The target is a Fido domain-containing protein from Bacteria candidate phyla.

Target sequence: MRYLTAEEILVLHALIIDETGGSHGVRDTHLLASIAHKPRFQFGGRELYPGIFLKAAVLLESIANYHIFVDGNKRTALVATSRFLHLNGYDLLASDQAAEQMVLSVATKDMDIKKVASWLKKNSKRIGKKRK

Starting binder sequence: MKTVTIYELKKKLAKFEFLFGQARMRKRSEKALKKYEDLGDDDEIPEEEAEKIYDFFRKALKF

Here is the predicted structure of the unmutated complex.
């Protein structure tokens, strides 16, 4: 299992702001570090978020809703989640409209993380599955 | 007048592929580069033309 570090999420955020606009800035560096670690949280020696898609859903929800950045929290949430899936063998293949609607639904609390995980699994393919 | 080399265009499109997932964005990159298939990496296009291409990719993050 490959996890994104706080530094990797910060770099992704900076790249997103540079490419698509908005204000740079991190409101809470300790919260960023906590969010980066959250997918691997354990309780009683058991993972709180077992499996790639539940971990991806936690990452998406946390970045979108915890406001660790001045700007670009929703955009960074989608990009970081897509990057996490890719590092763990999956490509997110949703259309632009479907991806936007998913992130907006998470940001307005219309979906819980189990539903987000199911959506991510449905809209992701294992890398190399479409080779000729 | 400002220009962008084909090399610079390709680098930028690779960055978009990195940010949004390579499988889906590769189709956009291939379509965008088809127009310039006869140009070498040191050949140049107008910066305004390159920016229209970049905006096509950026619409994936318009929210």
């Amino acid at each position: 299992m490959r996890y994104l570090t706080a530094e990797e999420i910060l770099v992704l955020h900076a790249l997103i702001i540079d490419e698509t606009g908005g204000s740079h800035g991190v409101r809470d560096t300790h919260l960023l570090a906590s969010i980066a670690h959250k997918p691997r949280f354990q309780f009683g020696g058991r993972e709180l978020y077992p499996g790639i898609f539940l971990k991806a859903a936690v990452l998406l929800e946390s970045i979108a809703n915890y406001h660790i950045f001045v700007d670009g929290n929703k955009r960074t949430a989608l990009v970081a989640t897509s990057r996490f899936l890719h590092l763990n063998g999956y490509d997110l293949l949703a259309s632009d409209q479907a991806a936007e609607q998913m992130v907006l639904s998470v940001a307005t609390k219309d979906m819980d993380i189990k539903k987000v995980a199911s959506w991510l699994k449905k809209n992701s393919k294992r890398i190399g599955k479409k080779r000729k | 007048m400002k220009t962008v080399t084909i090399y610079e265009l390709k680098k930028k499109l690779a960055k978009f592929e990195f940010l949004f997932g390579q499988a889906r964005m590769r189709k956009r990159s291939e379509k965008a580069l088809k127009k310039y298939e006869d140009l070498g990496d040191d050949d140049e296009i107008p910066e305004e033309e390159a920016e229209k291409i970049y905006d096509f990719f950026r619409k994936a993050l318009k929210f």

All structures and binding effects described here are computed predictions, not experimental measurements.

Once F18Y was made, the binder was predicted to grip the target about as tightly as the starting design, which remained the baseline. In the binder's first helix, Phe18 lay against target Leu12 and Arg83, and tyrosine kept both contacts. The shared aromatic ring probably did the work, with the hydroxyl adding little.

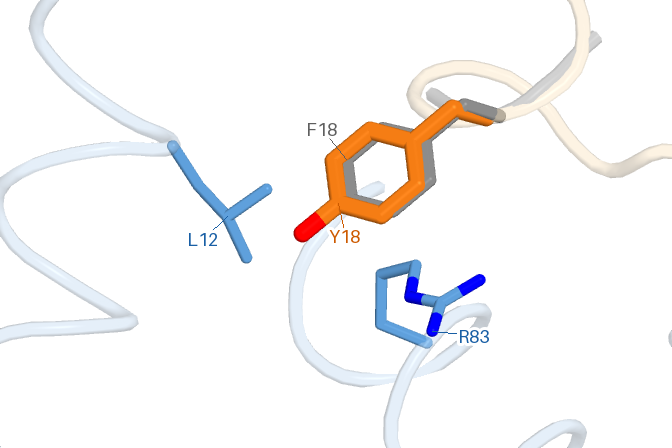
F18Y beside target Leu12 and Arg83, with the old side chain in gray, the new one in orange and target residues in blue. In every panel, a dashed line is a polar contact in that particular model; the text goes by what most predictions agree on, which may be fewer bonds.

A23I with A60E left the binder's modelled hold far looser than the baseline's. Binder Ala23, in the second helix, had rested against target Asp91, while Ala60, in the third, grazed target Asp96. The variant could not be placed reliably on the target. Isoleucine may have crowded its site, or glutamate may have repelled the aspartate, and neither was kept.

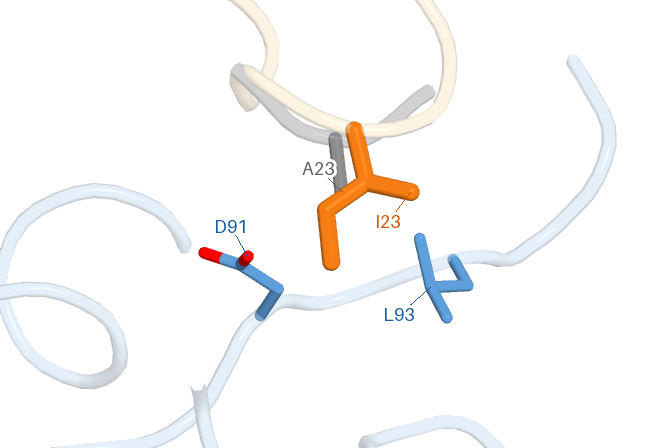
A23I laid onto the earlier design's pose, near target Asp91 and Leu93.

Between the baseline and the L61F variant, neither emerged as the better predicted binder. Leu61, in the binder's third helix, contacted target Ile16, Thr20, Arg75 and Val79. Phenylalanine exchanged the first two for target Leu78, and binder Ala60 settled against target Asp96. This largely nonpolar patch seemed to accept a different hydrophobic shape without net benefit, so leucine stayed.

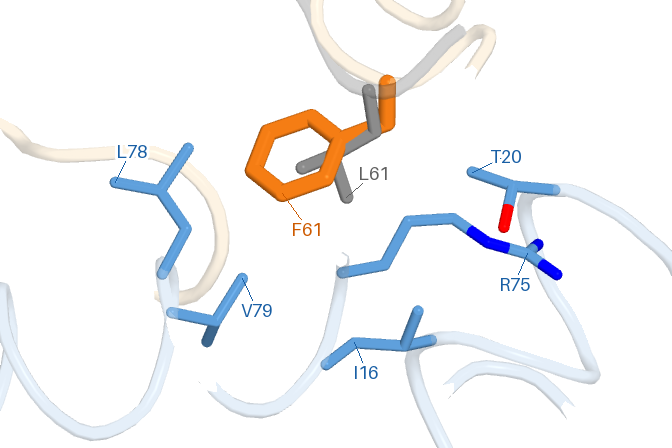
L61F among target Ile16, Thr20, Arg75, Leu78 and Val79.

Bearing F18E and G21T, the binder was predicted to bind less strongly than the baseline, and both were dropped. No dependable pose emerged. Glutamate replaced the ring that had covered target Leu12 and Arg83, plausibly costing nonpolar contact. Binder Gly21, in a loop that skimmed target Ser82, may also have allowed a backbone turn that threonine resisted.

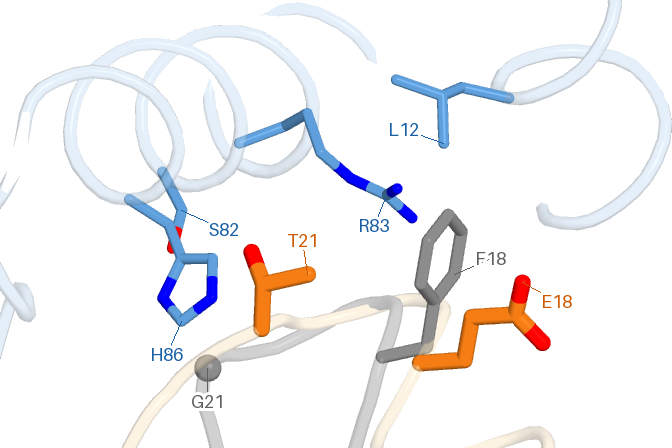
G21T and F18E near target Leu12, Ser82, Arg83 and His86.

With L61P in place, the computed grip was far looser than the baseline's, and the variant was discarded. Its contacts were uncertain, but proline lacks both leucine's reach and the backbone hydrogen that helices use for bonding. It likely distorted the end of the binder's third helix and weakened packing around target Arg75 and Val79.

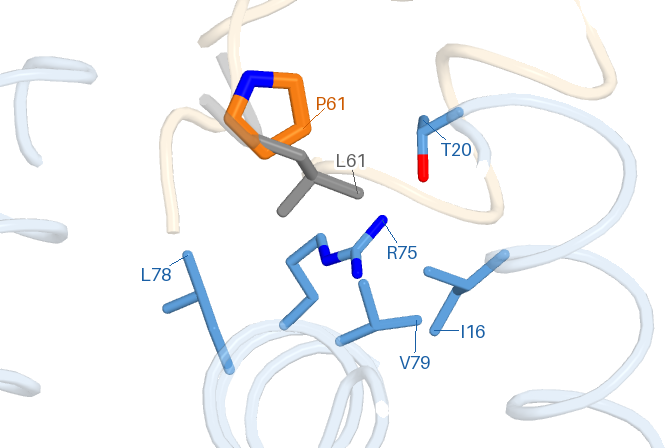
L61P with target Ile16, Thr20, Arg75, Leu78 and Val79.

Together, F16A and R24F greatly loosened the predicted hold, so the baseline stood. Binder Phe16 had leaned on target Glu19. Binder Arg24, in the second helix, had touched target Leu93, hydrogen-bonded to the backbone of Ala94 and formed a salt bridge with Asp96. Alanine could offer little of the former packing and phenylalanine neither polar bond, but with paired substitutions and no trustworthy pose, the loss could not be apportioned.

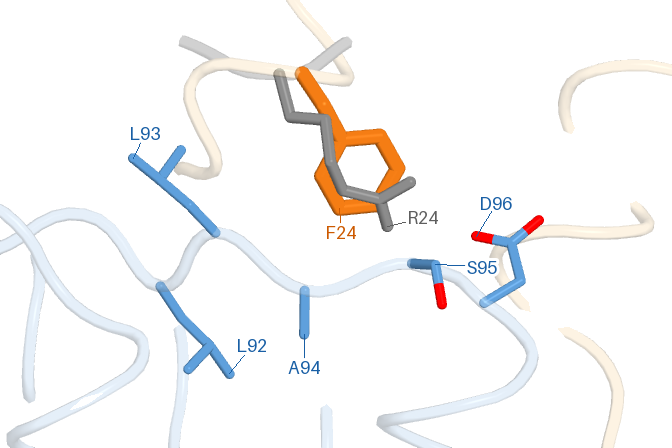
R24F alongside the target stretch from Leu92 to Asp96.

Of the baseline and the variant carrying K59R and F63N, the better predicted binder was the baseline. Binder Lys59 had only brushed target Asp96, whereas the binder's terminal Phe63 nestled among target Lys74, Arg75, Leu78, Glu100 and Val103. Small, polar asparagine probably filled that pocket poorly, although the variant's placement was unresolved and neither substitution was tried alone.

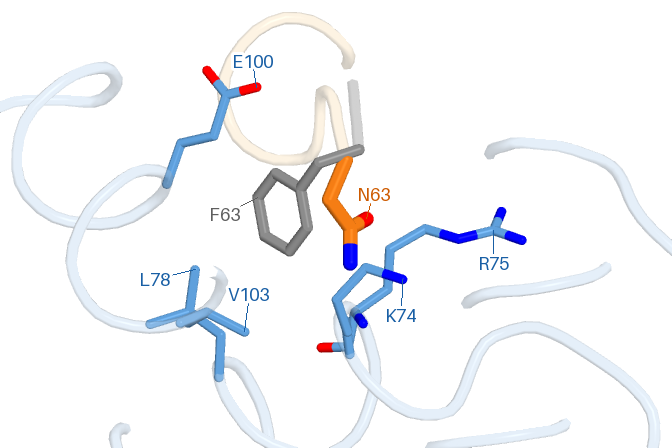
F63N amid target Lys74, Arg75, Leu78, Glu100 and Val103.

Carrying F18Q and M25R, the binder was expected to bind less strongly, leaving the baseline unchanged. Its position on the target was again unclear. Losing the ring beside target Leu12 and Arg83 would fit the earlier results at binder position 18, where tyrosine was tolerated. Yet binder Met25, despite only glancing contact with target Asp96, could have mattered too.

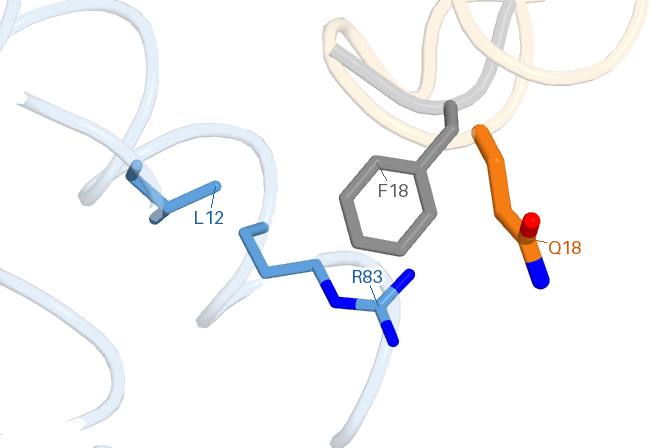
F18Q next to target Leu12 and Arg83.

Once S29Y and L61M were made, the binder was predicted to grip more tightly, and this variant became the baseline. Position 29, in the binder's second helix, made no lasting target contact before or after. Binder Met61 lay against target Arg75, Leu78 and Val79, giving up leucine's contacts with Ile16 and Thr20, while binder Phe20 gained contact with target Thr20. Flexible methionine may have fitted the patch better. However, phenylalanine had reached the same residues without benefit, so the contacts alone did not explain the gain, and Tyr29 may have helped indirectly.

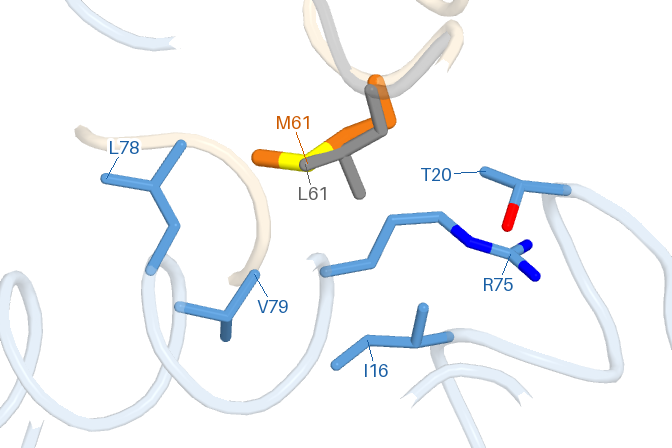
L61M among target Ile16, Thr20, Arg75, Leu78 and Val79.

A23R left the modelled hold about where the new baseline had it, and was not adopted. Like alanine, arginine touched target Asp91 and Leu93, and it added a salt bridge to Asp91 and a hydrogen bond to the backbone of target Arg126. Binder Leu19 and Arg58 also gained contact with target Glu19 and Thr20, respectively. The cost of immobilizing a long, charged side chain and stripping away its water may have cancelled these additions.

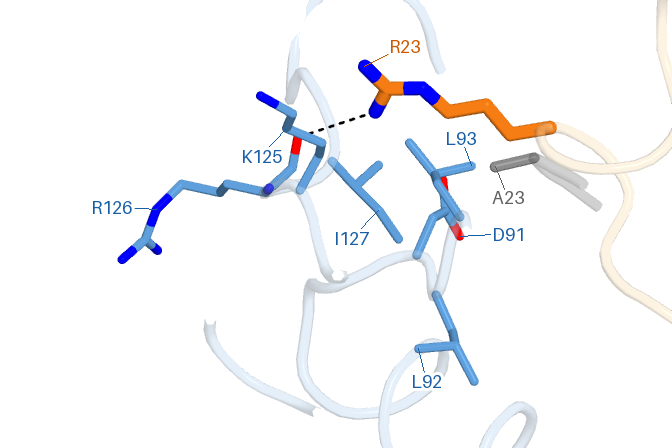
A23R with target Asp91 to Leu93 and Lys125 to Ile127.

Between the baseline and the F20Y variant, the predictions favored the baseline by a wide margin. Phe20, in the binder's first helix, had pressed against target Thr20, and no convincing pose was found with tyrosine. The extra hydroxyl perhaps landed where it had no room or no hydrogen-bond partner. The same chemical change had been harmless at binder position 18, showing how much the surroundings mattered.

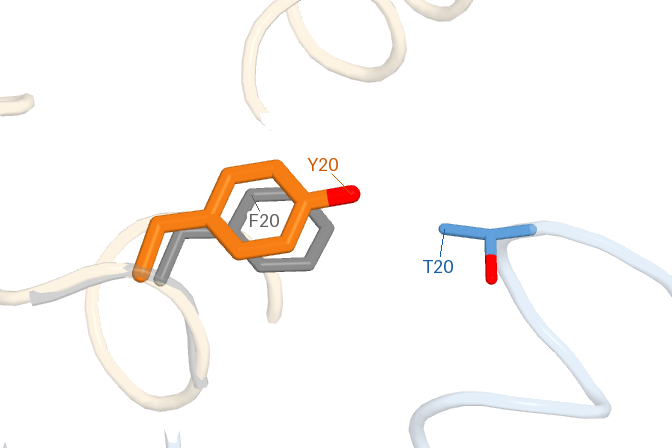
F20Y beside target Thr20.

Bearing L19K and M61F, the binder was computed to bind far less strongly than the baseline, and the pair was rejected. Binder Leu19 had met target Leu15, and binder Met61 had covered target Arg75, Leu78 and Val79; the new contacts could not be established. Since phenylalanine at 61 had earlier matched leucine, placing a charge against nonpolar Leu15 was the likelier cause, though giving up methionine may have contributed.

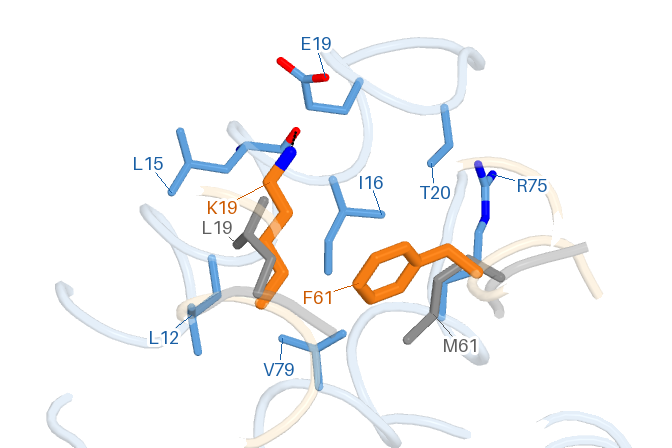
M61F and L19K with target Leu12, Leu15, Ile16, Glu19, Thr20, Arg75 and Val79.

After Q22F and A60K were introduced, the predicted grip was far looser than the baseline's, and neither was retained. Gln22, in the binder's second helix, had rested on target His86, and binder Ala60 lay just within reach of target Asp96. The variant had no well-defined pose, and either larger side chain might have fitted badly. Any attraction between lysine and the aspartate was evidently not enough.

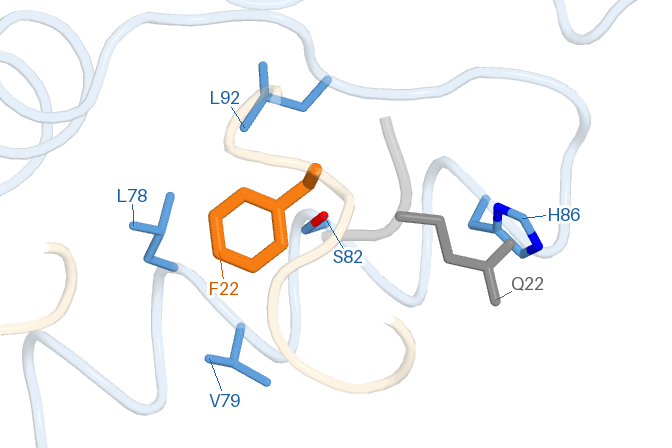
Q22F laid onto the earlier design's pose, near target Leu78, Val79, Ser82, His86 and Leu92.

L19V combined with F20Y left the computed hold far looser, so the baseline stayed. No reliable complex was obtained. Valine, shorter and less suited to helices than leucine, may have reached target Leu15 poorly. But F20Y alone had already caused a large predicted loss, so this variant revealed little about valine.

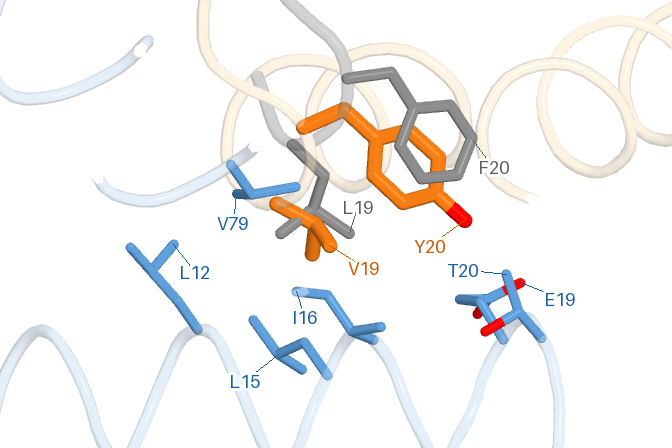
L19V and F20Y with target Leu12, Leu15, Ile16, Glu19, Thr20 and Val79.

Of the baseline and the Q22E variant, the better predicted binder was the variant, which became the new baseline. Glutamate preserved glutamine's contact with target His86 and added a salt bridge to target Arg83. The backbone of binder Phe18 also hydrogen-bonded to that arginine, and binder Leu19 gained contact with target Ile16 and Glu19. Adding charge with almost no change in shape seemed to suit this site, outweighing any repulsion from nearby target Asp91.

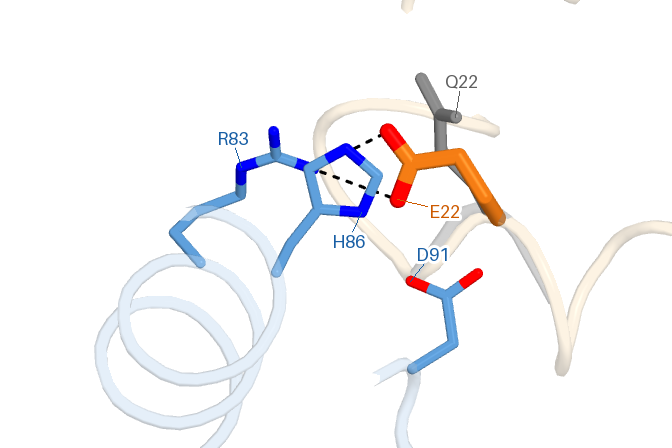
Q22E with target Arg83, His86 and Asp91.

Carrying K15L and F16Y, the binder was predicted to bind more strongly than the baseline, and both were kept. These first-helix positions faced target Glu19. Leucine retained lysine's packing there but lost its salt bridge, while tyrosine kept phenylalanine's packing and added a hydrogen bond. Around the same glutamate, binder Lys12 gained packing, binder Leu19 lost contact and binder Arg58 lost a salt bridge. A hydrogen bond with nonpolar support may have served better than a crowd of positive charges, though neither substitution could be credited alone.

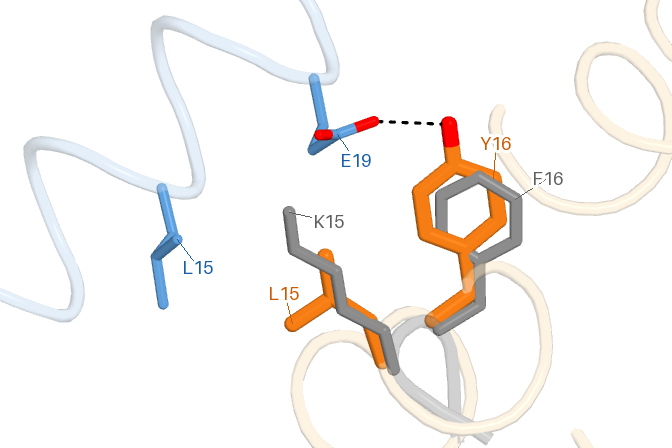
K15L and F16Y on the binder, beside target Leu15 and Glu19.

The best design overall combined K15L, F16Y, Q22E, S29Y and L61M. It was predicted to bind far better than the starting design, with a confidently modelled interface.

Final binder sequence: MKTVTIYELKKKLALYEFLFGEARMRKRYEKALKKYEDLGDDDEIPEEEAEKIYDFFRKAMKF

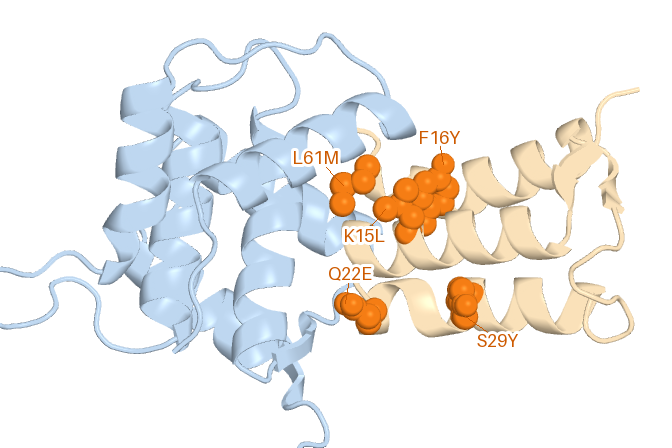
The whole final complex, with the target in pale blue, the binder in pale orange and side chains that differ from the start as orange spheres.

Taken together, the predictions favored a binder with nonpolar side chains along the target's helices: an aromatic ring at position 18 against target Leu12 and Arg83, leucine at 19 against target Leu15, and phenylalanine at 20 against target Thr20. At the binder's far end, they favored a hydrophobic residue at 61 over target Arg75, Leu78 and Val79, best as methionine accompanied by binder Tyr29, with Phe63 filling the adjoining pocket.

The favored polar contacts paired binder Glu22 with target Arg83, binder Arg24 and Arg28 with target Asp96, and binder Lys12 and Tyr16 with target Glu19, supported by binder Leu15 and Arg58. The predictions most clearly disfavored tyrosine at binder position 20 and proline at 61. Paired substitutions suggested, less firmly, avoiding nonaromatic polar residues at 18 and 63, a charge at 19, a bulky ring at 22, charged replacements for Ala60, and removal of the ring at 16 or the arginine at 24. Extra contacts, as with arginine at 23, did not by themselves bring stronger predicted binding.